# Mutating a minibinder against the AraC DNA-binding domain

The target is the AraC/XylS-type helix-turn-helix domain of the *Escherichia coli* arabinose operon regulatory protein.

Target sequence: REACQYISDHLADSNFDIASVAQHVCLSPSRLSHLFRQQLGISVLSWREDQRISQAKLLLSTTRMPIATVGRNVGFDDQLYFSRVFKKCTGASPSEFRAG

Starting binder: MSKYYEALRVFAAASPRGAPSIKRAAKAGDEEAVRRALKSIDRDEFEEIIEKYERFARRVAREDPEAGEKVLRLLRKLRRVRSQ

Folding the sequences together gives this model.
Amino acid sequence: REACQYISDHLADSNFDIASVAQHVCLSPSRLSHLFRQQLGISVLSWREDQRISQAKLLLSTTRMPIATVGRNVGFDDQLYFSRVFKKCTGASPSEFRAG
Amino acid sequence: MSKYYEALRVFAAASPRGAPSIKRAAKAGDEEAVRRALKSIDRDEFEEIIEKYERFARRVAREDPEAGEKVLRLLRKLRRVRSQ
Repeated sequence: REACQYISDHLADSNFDIASVAQHVCLSPSRLSHLFRQQLGISVLSWREDQRISQAKLLLSTTRMPIATVGRNVGFDDQLYFSRVFKKCTGASPSEFRAG
Repeated sequence: MSKYYEALRVFAAASPRGAPSIKRAAKAGDEEAVRRALKSIDRDEFEEIIEKYERFARRVAREDPEAGEKVLRLLRKLRRVRSQ
């Protein structure tokens, strides 16, 4: 639970890694990964990716923020990579998603 | 309304139990059905999701106040609609 909040607070940090999360919640990386998968059914990194995409959807649908800026706000440094991940997860590019 | 619809889609994607009914109601433009779908979400779950996106919106507002405020207004509207 605290790990999920820590991840949410640091989603924009492109240097984020599991060791940082584990240190914050006072667990080893291995134990954190085990508990997270046991509790949520997915890896920490997969959960983070899902949260980043969910936040991107919100920005795309509610603001006029440029696509590259949306990607950076949710933790992607590379707009092309952001677009690829977004399309993989949602079925549409960020531009297509915003247009409807 | 179309931005309200898209934001509801994102909120519904974060809520595993209410997502399909919320999306259908928002697409149909039926605000009463949207309200019922929002009420079908467990209250604690709803508040947890709203608080998560409020924290996100406040982070956004530090660098882009207009964008952050738009998100915060949407979240207040969702909370208001559910309570009516």

All structures and effects on binding are computed, not measured, and reflect how a structure prediction model judges the interface.

## Binder helix 4

The first mutant combines F56Y, R59E and K77F, and scores far below the starting design. Originally, binder Phe56 rests against target Gln55, Leu58, Leu59 and Val74, while binder Arg59 grazes target Ser8, Asp9 and Gln55. Binder Lys77 has no lasting contact. The mutant cannot be placed reliably on the target, so its contacts offer no explanation, and it is dropped.

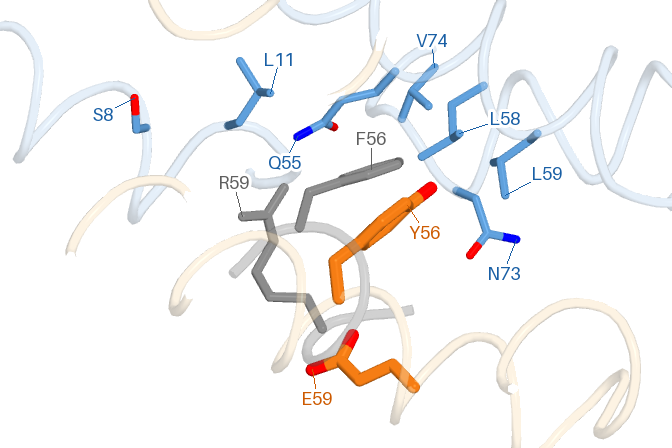
F56Y and R59E near target Ser8, Gln55, Leu58, Leu59 and Val74, with old side chains gray, new ones orange and target residues blue. Only one of the repeated predictions is pictured each time, with dashes for its possible hydrogen bonds; the text counts only contacts that most of the models share.

F56Y alone also comes out behind the starting design in the prediction, again with no dependable placement. Tyrosine adds only a hydroxyl, which may be costly to bury in this largely hydrophobic patch. The loss is smaller than before, suggesting that R59E, K77F or both added to it there.

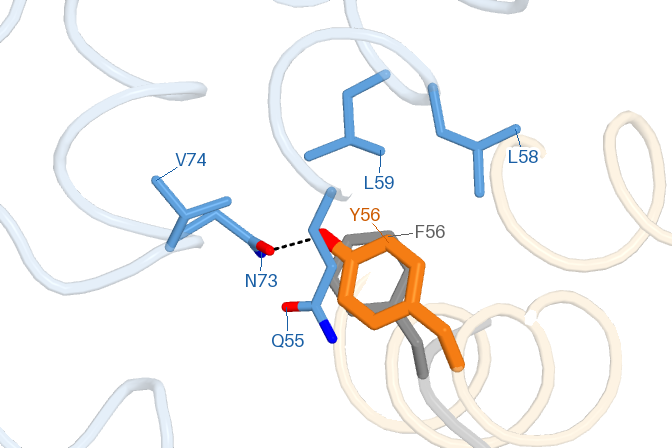
F56Y beside target Gln55, Leu58, Leu59, Asn73 and Val74.

R55N scores about level with the starting design, which remains the best design so far. Arginine and asparagine both merely brush target Gln5 and Asp9, so little seems to depend on this side chain.

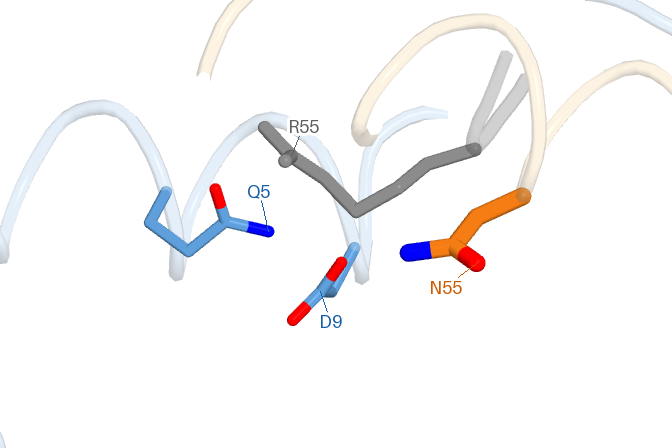
R55N near target Gln5 and Asp9.

## Binder helix 5 and the target loop

Together, K70R, L74M and K77F are slightly superior by the score, and all are carried forward. Binder Lys70 hydrogen-bonds to the backbone of target Thr62, whereas Arg70 loses that bond and lies near the similarly positive target Arg64. Binder Met74 settles against target Thr62, which leucine only skimmed, and position 77 stays out of contact. The flexible methionine may fit better, but its share of the gain cannot be isolated.

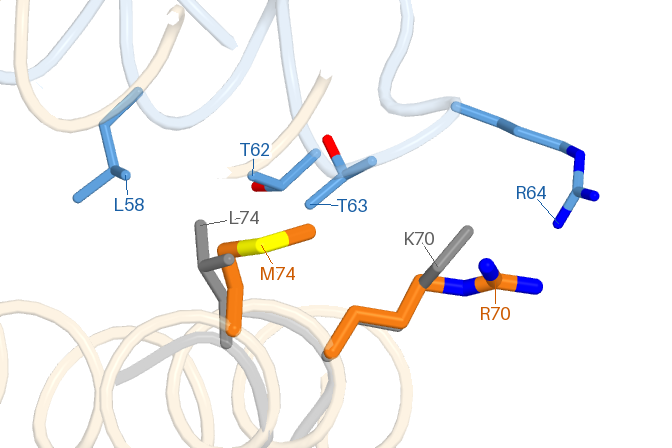
K70R and L74M beside target Leu58, Thr62, Thr63 and Arg64.

## Binder helix 1 and positions beyond the interface

E6R leaves the modelled interface about as good as that of the best design so far and is not kept. In this background, neither glutamate nor arginine holds a steady contact with the target, consistent with the charge reversal mattering little.

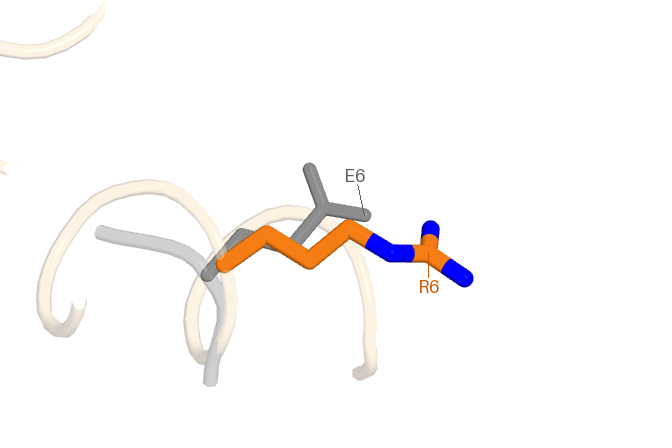
E6R, with no target residue near enough to draw.

With A14I and V34A, the modelled interface improves, and both are kept. Binder Ala14 only grazed target Ser54, while the larger Ile14 reaches target Leu58. Binder Val10 meanwhile trades target Leu58 for Thr62. Binder position 34 makes no lasting contact either way, so hydrophobic packing by isoleucine is a plausible cause, though it is not tested alone.

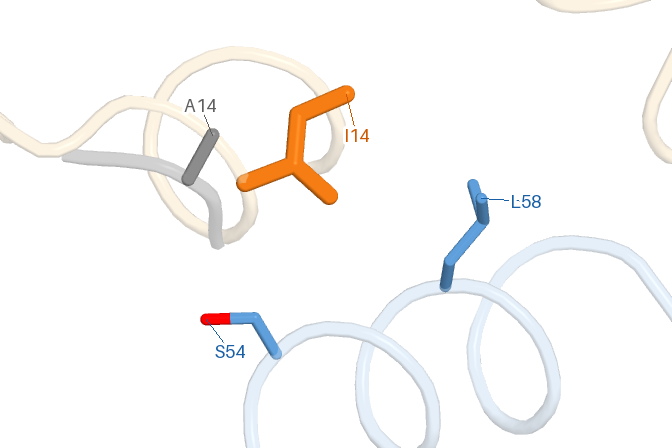
A14I beside target Ser54 and Leu58.

Pairing E6R with I22A is predicted to strengthen binding, and this mutant becomes the best design so far. Neither position steadily touches the target before or after. Elsewhere, binder Ala13 gains a backbone hydrogen bond to target Ser54, and binder Val10 leaves target Thr62. Since E6R alone was neutral earlier, I22A or the combination may act indirectly, perhaps by shifting helix 1.

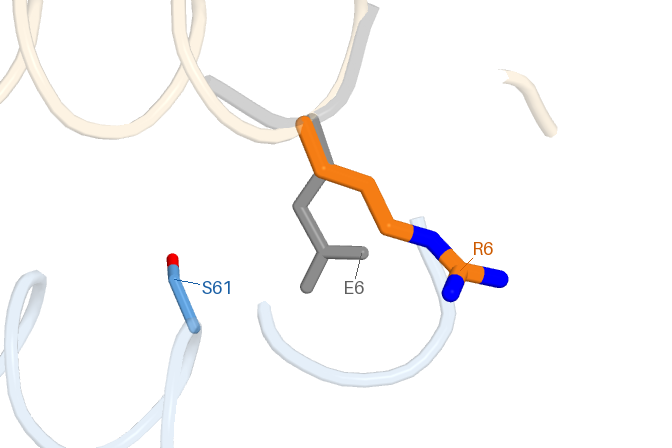
E6R near target Ser61.

## Binder helices 4 and 5 along the target helix and loop

R70E with M74L is probably inferior by the score and is set aside. Binder Arg70 lay against target Thr62 and Thr63. Glu70 retains the Thr63 contact and forms a salt bridge with target Arg64, but lets go of Thr62, which binder Leu74 also hardly reaches. Binder Arg9 loses its packing against target Phe97, and binder Ala13 its bond to target Ser54. These losses may outweigh the better charge match.

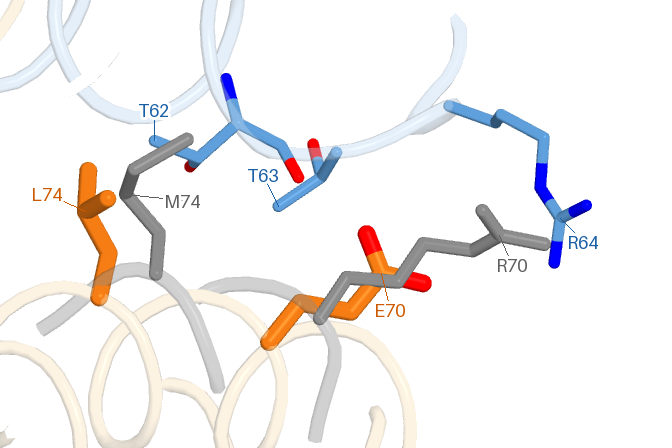
R70E and M74L beside target Thr62, Thr63 and Arg64.

The mutant carrying F56Y, R59Q and R70E scores below the best design so far. Binder Tyr56 preserves the ring's contacts with target Gln55, Leu58 and Leu59 and adds a hydrogen bond to target Asn73. Binder Gln59 bonds to the backbone of target Asp9, where arginine only brushed target Gln55. However, binder Glu70 gives up target Thr62 without gaining a salt bridge, and the same helix 1 contacts disappear again. New hydrogen bonds do not guarantee a better prediction.

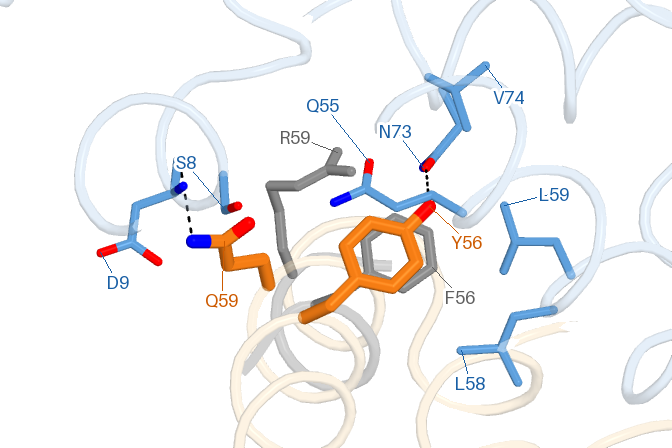
F56Y and R59Q among target Asp9, Gln55, Leu58, Leu59 and Asn73.

V71L with S83R probably comes out behind in the prediction, and neither is kept. Binder Val71 touches target Leu58, while leucine also reaches target Leu59, Thr62 and Thr63. Binder position 83 stays clear of the target. In binder helix 1, Ile14 parts from target Leu58, and the Arg9 and Ala13 contacts are lost. The bulkier leucine may gain its local packing at that helix's expense.

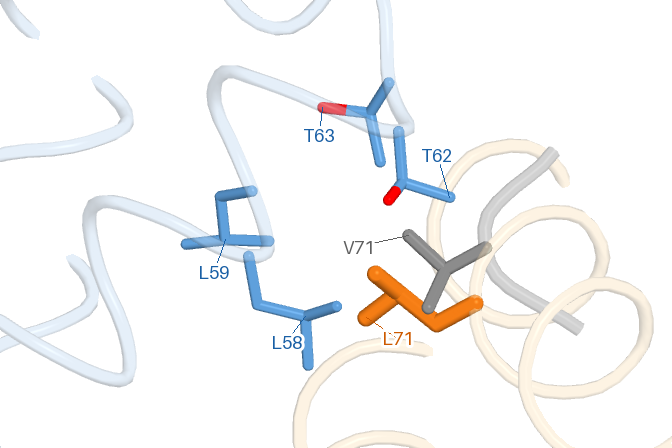
V71L beside target Leu58, Leu59, Thr62 and Thr63.

## The binder's N-terminus and the interface rim

S2N scores above the best design so far and is carried forward. Neither serine nor asparagine has a lasting contact with the target, and the contacts do not explain the gain.

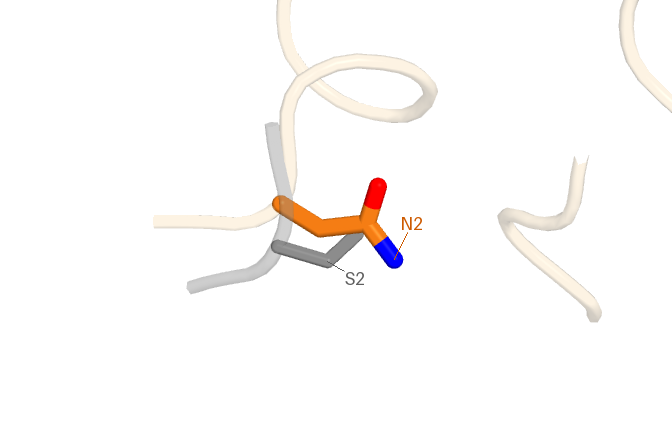
S2N, with no target residue within drawing range.

R6S with D64N makes little difference to the score and is not adopted. Binder position 6 loses a faint touch on target Ser61, while binder Asn64 sits more firmly against target Met65 than aspartate did. The effects may be small or may cancel.

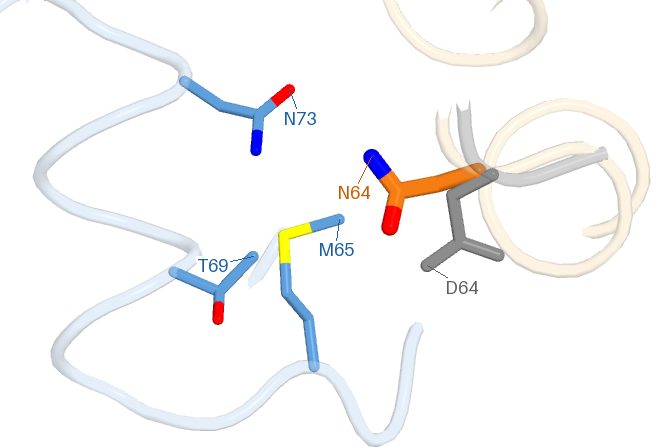
D64N near target Met65, Thr69 and Asn73.

Combining N2E and K52D is predicted to weaken binding, so both are discarded. Binder Lys52 hydrogen-bonds to target Gln51, whereas the short, acidic Asp52 only skims target Ser8. Binder Tyr53 picks up a bond to Gln51, apparently without making up the loss. The missing lysine is a likely cause, but binder position 2, though still out of contact, has already mattered on its own.

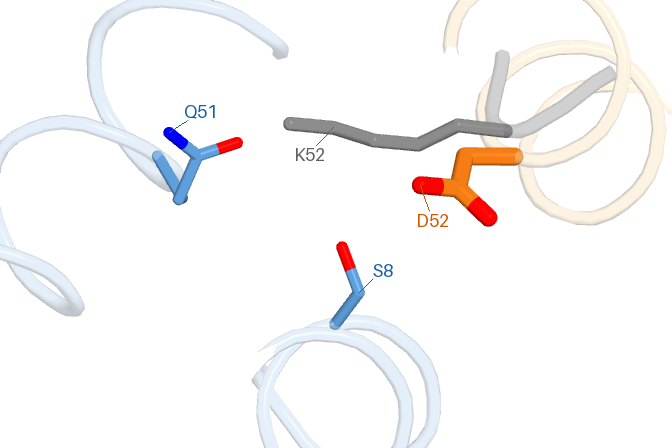
K52D near target Ser8 and Gln51.

R55N with A67Y comes out roughly even with the best design so far, which stays unchanged. Binder Arg55 by now forms a salt bridge with target Asp9, and asparagine exchanges it for a glancing contact with target Gln5. Binder Tyr67 extends alanine's contact with target Thr63 across Arg64, Met65 and Pro66. Broader packing may offset the lost bridge, or neither may matter much.

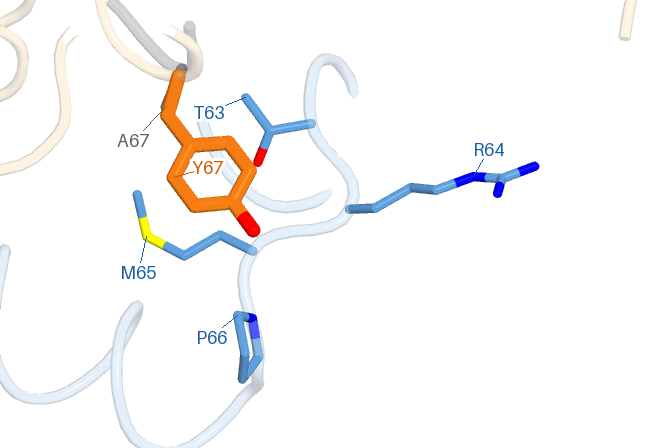
A67Y along target Thr63, Arg64, Met65 and Pro66.

## The whole interface

The best design overall carries S2N, E6R, A14I, I22A, V34A, K70R, L74M and K77F. It scores far above the starting design, and its interface is predicted with moderate confidence.

Final binder: MNKYYRALRVFAAISPRGAPSAKRAAKAGDEEAARRALKSIDRDEFEEIIEKYERFARRVAREDPEAGERVLRMLRFLRRVRSQ

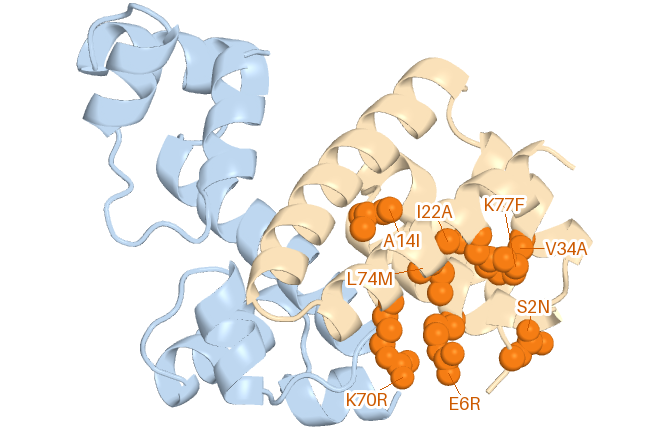
The final complex, with the target pale blue, the binder pale orange and side chains that differ from the start as orange spheres.

The predictions favor a binder that covers target Leu58 and Leu59 with hydrophobic and aromatic side chains: here Val10, Ile14, Tyr53, Phe56, Val60 and Val71. They also appear to favor long side chains, such as binder Arg70 and Met74, against target Thr62. Around this core, binder Lys52 supplies a long hydrogen-bond donor for target Gln51, and binder Ala13 makes a backbone bond to target Ser54. Asparagine is preferred to serine at binder position 2 for no visible reason, while positions 6 and 55 tolerate the changes tried.

The predictions argue against tyrosine at binder position 56. Less certainly, because these mutations were never isolated, they disfavor acidic residues at 52, 59 and 70 and extra bulk at 71. Mutants that gained local contacts while helix 1 lost its hold on target Ser54 and Phe97 tended to fall behind.